User: An aromatic tryptophan sits on a β-strand of my target, a HicB family protein, in a site that also takes in loops and a helix. How do substitutions in an antibody Fv fare against it?

Target: MKSQKQFTAIYKKSGSWYLAWVEEIPGVNTQGRTLREAKENLREALSLILETNHLLTLSAFGKNKVVRESLSIAA

Starting heavy and light chains: VH: EVQLVESGGGLVKPGGSLKLSCTASGFLFKISAMSWVRQTPEKRLEWVAFISHSGKNKYYPDTVKGRFTISRDNAENTLYLQMSSLKSEDTAIYYCARITLNIMDYWGLGTTLTVSS VL: DIQMTQSPSSLSASLGGRVTITCKASQDIDKNLAWYQHKPGKGPRLLIHYASILQPGIPSRFSGSGSGRDYSFSISNLEPEDVATYYCLQNYPDYSFGAGTKLELK

Predicted starting complex, target first:
Amino acid sequence: MKSQKQFTAIYKKSGSWYLAWVEEIPGVNTQGRTLREAKENLREALSLILETNHLLTLSAFGKNKVVRESLSIAA
Amino acid sequence: EVQLVESGGGLVKPGGSLKLSCTASGFLFKISAMSWVRQTPEKRLEWVAFISHSGKNKYYPDTVKGRFTISRDNAENTLYLQMSSLKSEDTAIYYCARITLNIMDYWGLGTTLTVSS
Amino acid sequence: DIQMTQSPSSLSASLGGRVTITCKASQDIDKNLAWYQHKPGKGPRLLIHYASILQPGIPSRFSGSGSGRDYSFSISNLEPEDVATYYCLQNYPDYSFGAGTKLELK
Repeated sequence: MKSQKQFTAIYKKSGSWYLAWVEEIPGVNTQGRTLREAKENLREALSLILETNHLLTLSAFGKNKVVRESLSIAA
Repeated sequence: EVQLVESGGGLVKPGGSLKLSCTASGFLFKISAMSWVRQTPEKRLEWVAFISHSGKNKYYPDTVKGRFTISRDNAENTLYLQMSSLKSEDTAIYYCARITLNIMDYWGLGTTLTVSS
Repeated sequence: DIQMTQSPSSLSASLGGRVTITCKASQDIDKNLAWYQHKPGKGPRLLIHYASILQPGIPSRFSGSGSGRDYSFSISNLEPEDVATYYCLQNYPDYSFGAGTKLELK
């Protein structure tokens, strides 16, 4: 089982909406009419972009001749 | 480059129905919320529909609620607006637009609906 | 329902000049206001969001300011391509637009 990568979710109430985005990945953003809706939408959007990037990598290189390792970045 | 192309406009009699389409390219459609906005003959802009990235959340102003349905097909990168019980005041140019943090940041060229006897 | 009162409805100005357009909201919208440029045959173009933040690629001669209910949009050093209709948009709950301002050059 692979460990989950941590991301930082940012939420801001804006009128009747909650805006949401992932601080580390500026293009992952969404909105909801409640905080729960915004959280759900953000998690789904993040999962979709991560899945899409993984499938693109498999499509480009396949399983052959790659090296995998975990990468941790000190603060 | 972001591109949004609307189609399906035309002439319809009052009480009729029409379905608009908008094809998207140049961005990851399936993670973006989308909207429809129309421009009336008086040049007013009016929001008509919102849909979340998955299609689970849909919102409408009272003027079209119950008559218009927004939908999407993420596999085909396509947004739809199904309109029914059309009235003369629905005559407009209809734009699809991408939403980023609740802001409509890219719009198509529009497609024209005319509702006339 | 938030109503946006945009002024003026039209204006005429000289090349190289400066114009200012205003929008007043019926309620406090906490800077959740955008400005759009609209030319015939094209979709609206987002210029400014959150009252004052310029979109990437928009010239700095476009500017916005305001808070609460009162917002302004200015164009300096007017150029021929600035001939358009300009709209404000509030997104503080749903969406409502100002009535538009048609800009012409003398």

Model: Every structure and binding effect here is inferred by computation, not observed. Numbering runs sequentially along each chain, without an antibody scheme. Each trial is compared with the parent sequence, the best design so far, which at the outset has no reliably modelled pose.

User: Could heavy Ile31→Tyr, in CDR-H1, cost the binder some of its predicted grip?

Model: Yes, the predicted grip loosens. A branched aliphatic side chain gives way to a larger aromatic one, but neither design docks convincingly, so contacts cannot explain the loss.

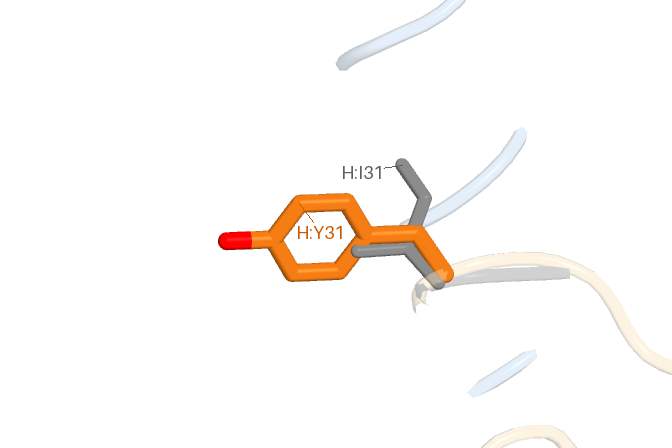
Heavy Ile31→Tyr, with the old binder overlaid on the new pose and the old side chain gray, the new orange and target residues blue, though none is close enough to draw here. Here and below, any dashes link polar atoms that lie close in one sampled model; only those that persist from model to model count as bonds in the text.

User: Does heavy Lys30→Arg, next door, leave modelled binding unchanged?

Model: Yes, it is predicted to be about the same. Arginine keeps the positive charge and hydrogen-bonds to Thr52 on the target's helix. The parent sequence has no dependable pose for comparison, and Lys30 stays.

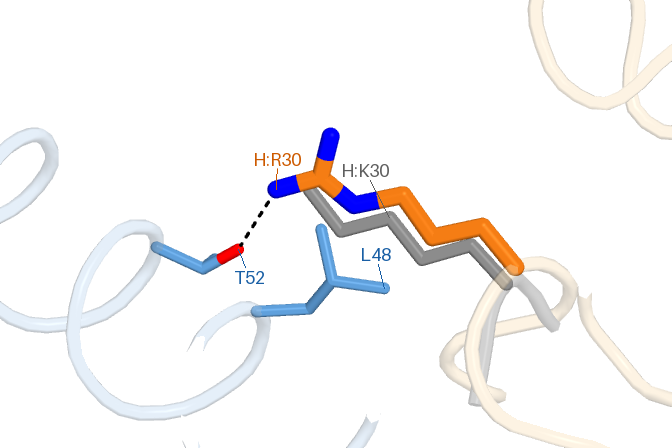
Heavy Lys30→Arg, with target Leu48 and Thr52.

User: Does heavy Asn102→Ser, in CDR-H3, hurt predicted binding?

Model: No, computed binding is essentially unchanged. Serine is shorter and still polar, but with both poses uncertain, no contact can be assigned to either residue. Asn102 stays.

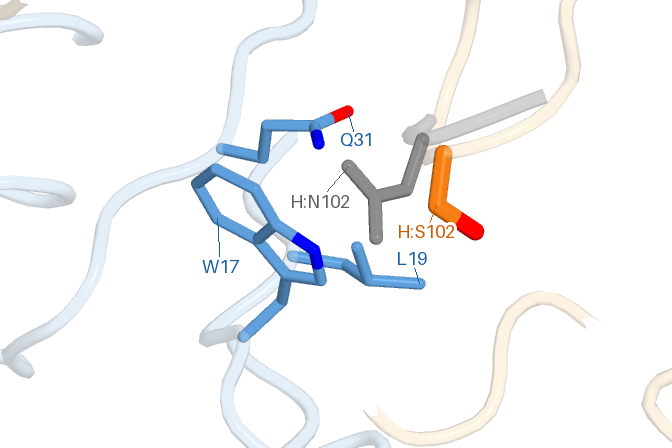
Heavy Asn102→Ser, with target Trp17, Leu19 and Gln31.

User: Does heavy Tyr59→Met, in CDR-H2, leave expected binding intact?

Model: No, it is predicted to impair binding. Methionine lacks tyrosine's ring and hydroxyl, either of which might matter, though the poses remain too uncertain to tell.

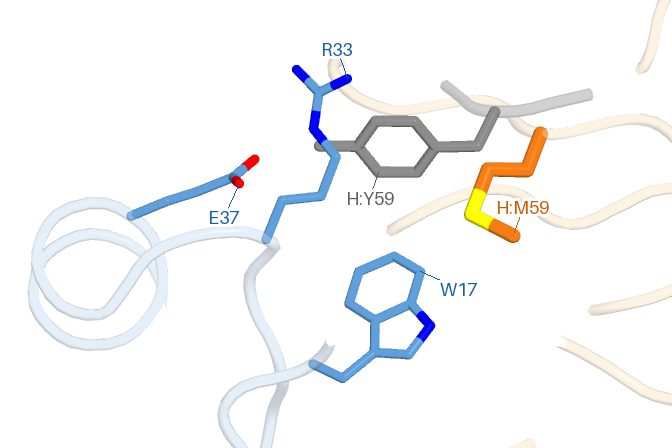
Heavy Tyr59→Met, with target Trp17, Arg33 and Glu37.

User: Is the light Tyr50→Asp variant, altered in CDR-L2, predicted to bind less well than the parent sequence?

Model: No, it is predicted to bind better, and it becomes the parent sequence. The binder now has a pose that can be described, yet Asp50 makes no consistent target contact. Shedding a bulky ring or bringing negative charge toward target Lys12 could help, but the contacts establish neither.

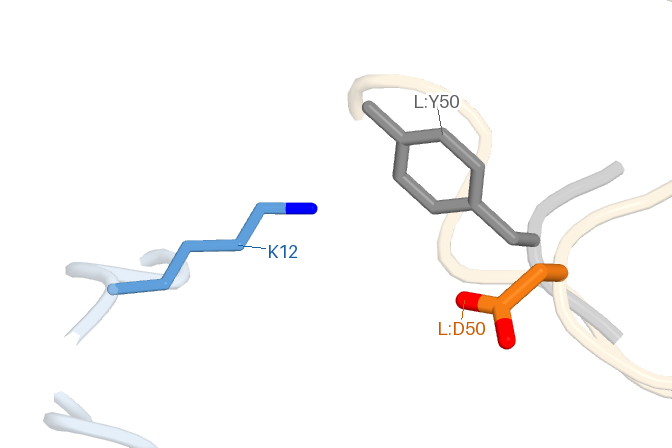
Light Tyr50→Asp, with target Lys12.

User: Tighter or looser predicted binding after light Asp94→Glu, in CDR-L3?

Model: Neither, really, in the model. Aspartate only grazes target Trp17 and Arg33, while the longer glutamate forms a salt bridge with Arg33. An exposed ion pair may gain little over contact with water. Asp94 stays.

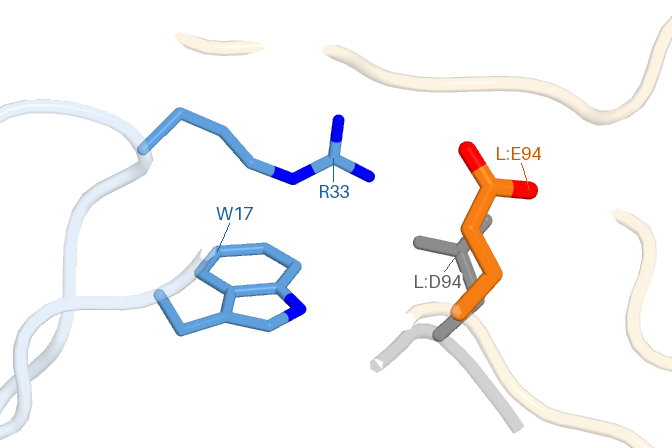
Light Asp94→Glu, with target Trp17 and Arg33.

User: Could heavy Lys30→Gln weaken the modelled grip?

Model: No, the predicted grip stays much as before. Lysine lies against target Leu48 and hydrogen-bonds to Thr52, whereas glutamine keeps only the hydrogen bond. Heavy Leu28 also loses its contact with target Thr52, and heavy Lys56 its salt bridge with target Glu40. Lysine, arginine and glutamine all reach Thr52, suggesting that a long polar side chain suffices, charged or not. Lys30 is kept.

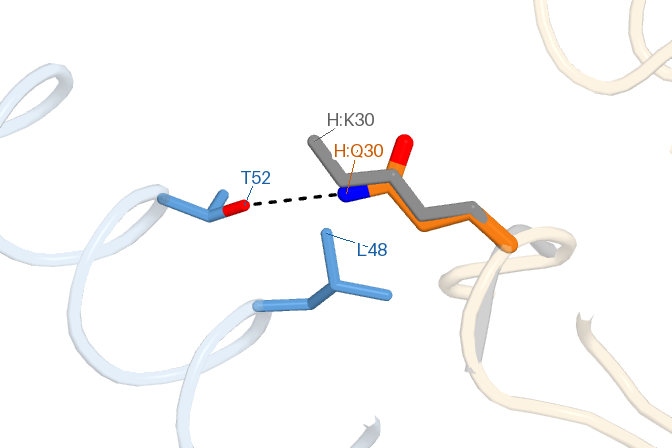
Heavy Lys30→Gln, with target Leu48 and Thr52.

User: Does heavy Asn102→Arg leave predicted binding where it is?

Model: Yes, computed binding is about the same. Asparagine rests against target Trp17, Leu19 and Gln31, with a backbone hydrogen bond to Gln31. Arginine retains only the Leu19 contact. Since serine is tolerated too, the exact side chain seems to matter little among these polar options. Asn102 remains.

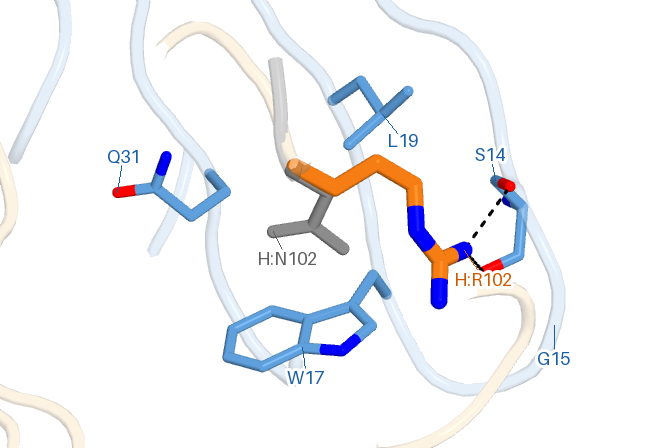
Heavy Asn102→Arg, with target Ser14, Gly15, Trp17, Leu19 and Gln31.

User: Does light Asn91→His, in CDR-L3, harm modelled binding?

Model: No, the prediction hardly moves. Asparagine just brushes target Ser14, and histidine makes no lasting contact, so there is probably little to lose. Asn91 stays.

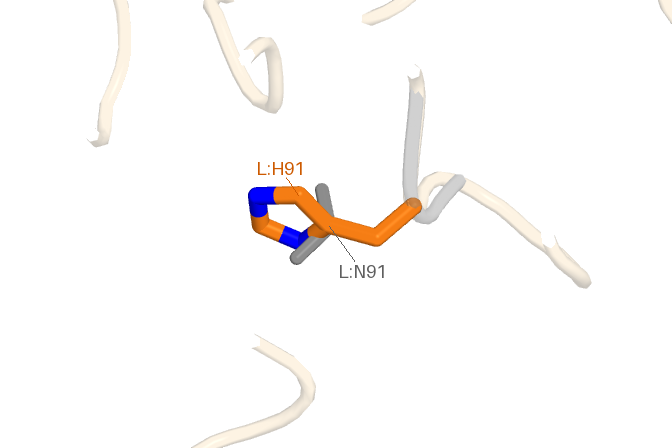
Light Asn91→His, with no target residue near enough to draw.

User: Does predicted binding survive heavy Ile99→His, in CDR-H3?

Model: Yes, and it is predicted to improve, so His99 joins light Asp50 in the parent sequence. Both isoleucine and histidine only skim target Gln31, while heavy Asn102 loses its packing and backbone hydrogen bond with that residue. These contacts do not account for the gain. The polar ring might affect how the loop sits, but that is conjecture.

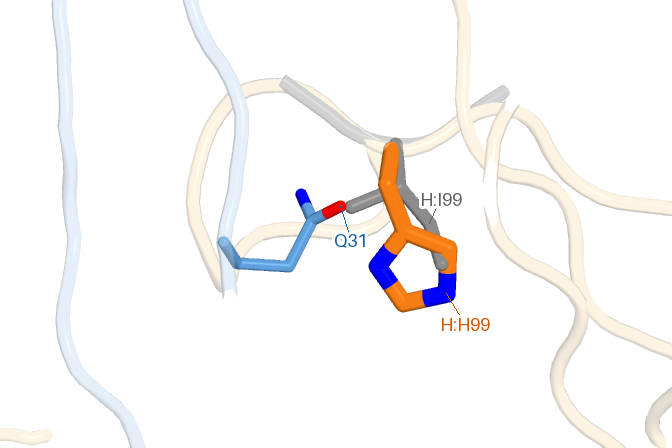
Heavy Ile99→His, with target Gln31.

User: Is the heavy His53→Leu variant, altered in CDR-H2, expected to bind less well than the parent sequence?

Model: No, it is expected to bind about as well. Histidine sits against Asn41 and Glu44 of the target helix and hydrogen-bonds to Glu44. Leucine cannot make that bond, but it touches both residues and adds target Ala45. Meanwhile heavy Ser54 gains a hydrogen bond to Glu44, and light Tyr95 meets target Trp17. These gains plausibly offset the loss. His53 stays.

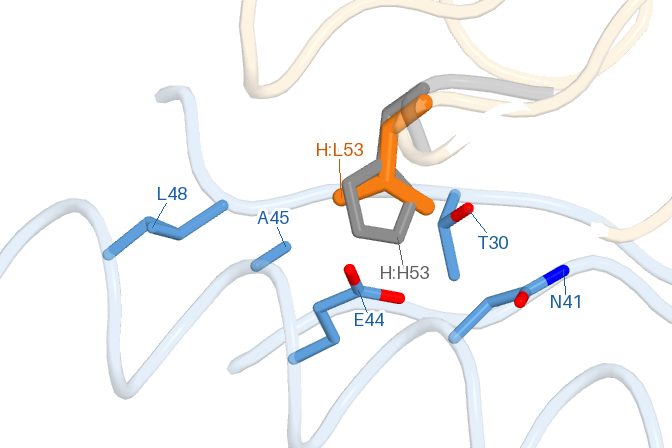
Heavy His53→Leu, with target Thr30, Asn41, Glu44, Ala45 and Leu48.

User: Tighter or looser in the model after heavy Ser54→Asp, one position along?

Model: Far looser, by prediction. Serine makes only glancing contact with target Glu44, whereas aspartate presses a negative charge against that already negative side chain. Heavy Lys56 loses its salt bridge with Glu44, and heavy Asn57 its hydrogen bond to target Glu37. Repulsion probably unsettles this stretch of CDR-H2, so Ser54 is retained.

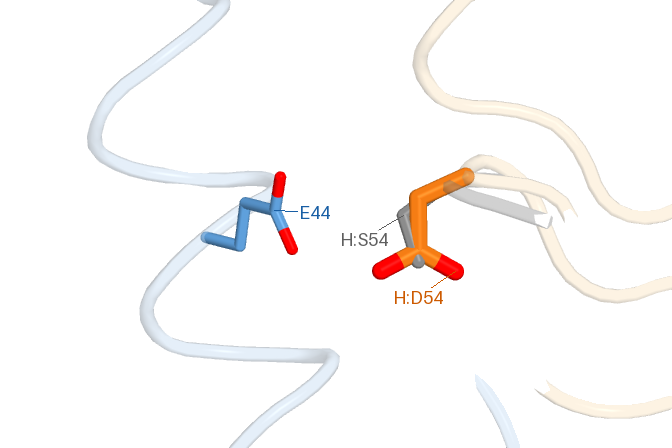
Heavy Ser54→Asp, with target Glu44.

User: Could light Asn91→Phe cost the binder some predicted grip?

Model: No, the computed grip is much the same. In the current parent sequence, Asn91 grazes target Trp17, and phenylalanine does no more despite its aromatic ring. Together with the histidine trial, this suggests a position on the fringe of the interface. Asn91 is kept.

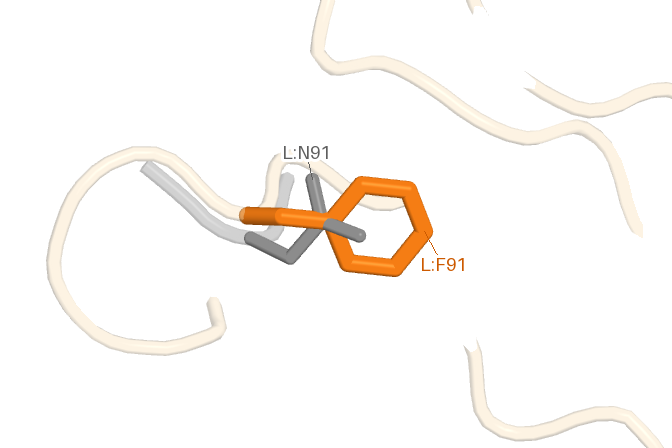
Light Asn91→Phe, with no target residue near enough to draw.

User: Does heavy Leu28→Ile, in CDR-H1, leave expected binding unchanged?

Model: Yes, the prediction is about the same. Both isomers nestle against Ile49 on the target helix, so either hydrophobic shape seems to serve. Heavy Lys30 loses its contact with target Leu48 at no evident cost. Leu28 stays.

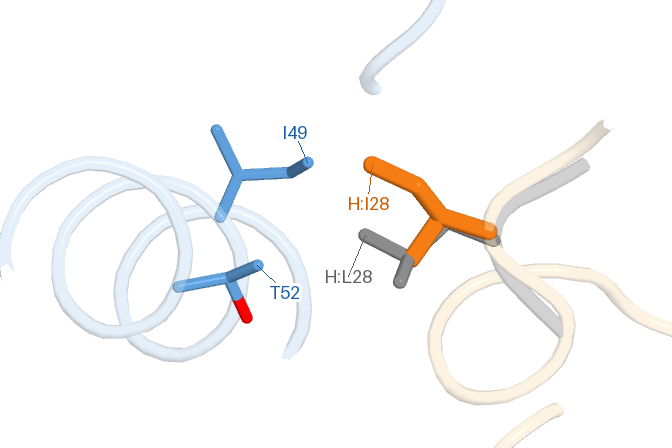
Heavy Leu28→Ile, with target Ile49 and Thr52.

User: Does light Pro93→Asn, in CDR-L3, hurt predicted binding?

Model: No, it is predicted to help, and it enters the parent sequence. Proline lies against Ser16 in a target loop, which asparagine only brushes. The gains appear in its neighbours: light Tyr92 forms backbone hydrogen bonds with Ser16, one of them main chain to main chain, and light Tyr95 settles against target Trp17. Removing proline's rigid ring may let CDR-L3 fit the target loop more closely.

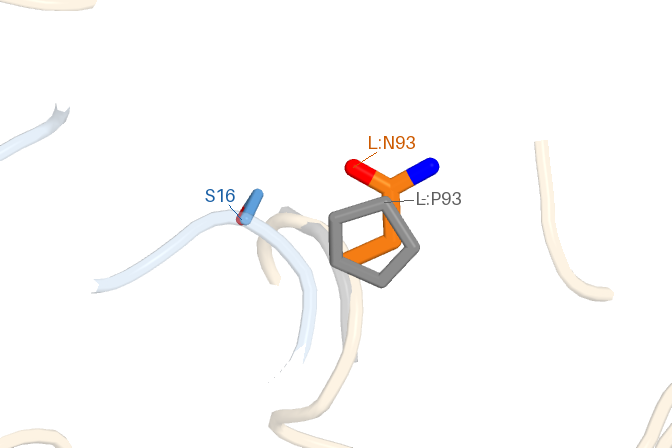
Light Pro93→Asn, with target Ser16.

User: Which design comes out best overall?

Model: The one carrying light Tyr50→Asp, heavy Ile99→His and light Pro93→Asn. It is predicted to bind far better than the start, with moderate confidence in the modelled interface.

Final heavy and light chains: VH: EVQLVESGGGLVKPGGSLKLSCTASGFLFKISAMSWVRQTPEKRLEWVAFISHSGKNKYYPDTVKGRFTISRDNAENTLYLQMSSLKSEDTAIYYCARHTLNIMDYWGLGTTLTVSS VL: DIQMTQSPSSLSASLGGRVTITCKASQDIDKNLAWYQHKPGKGPRLLIHDASILQPGIPSRFSGSGSGRDYSFSISNLEPEDVATYYCLQNYNDYSFGAGTKLELK

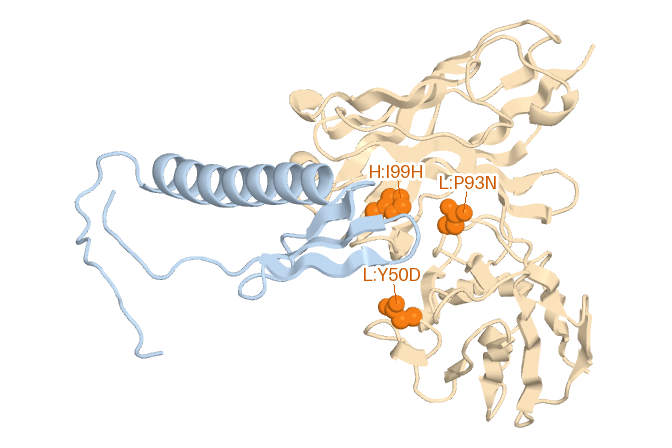
The whole final complex, with the target pale blue, the binder pale orange and side chains that differ from the start as orange spheres.

User: What does this target want from a binder?

Model: Along the target helix, the predictions favor hydrophobic side chains at one end and polar partners at the other. Heavy Leu28 and Ile31 cover target Ala45, Leu48, Ile49 and Thr52, while a long polar residue at heavy 30 hydrogen-bonds to Thr52. Heavy His53 and Lys56 engage target Glu44, though leucine also serves at 53. Heavy Asn57 hydrogen-bonds to target Asn41, and heavy Tyr59 to target Glu37.

On the strands, target Trp17 is met by aromatic heavy Phe50 and light Tyr95, along with heavy Asn102. Heavy Leu101 lies against target Leu19 and makes backbone hydrogen bonds to target Asn29 and Gln31. Nearby, light Asn32 hydrogen-bonds to target Ser14, light Tyr92 and Asp94 hold target Ser16 through backbone hydrogen bonds, and Asp94 pairs with target Arg33. Several of these binder positions are never varied, so their roles rest on the modelled structure alone.

The predictions also favor aspartate at light 50, histidine at heavy 99 and asparagine over proline at light 93, although none makes much contact itself. They disfavor tyrosine at heavy 31, methionine at heavy 59 and, most strongly, an acidic side chain at heavy 54 facing target Glu44.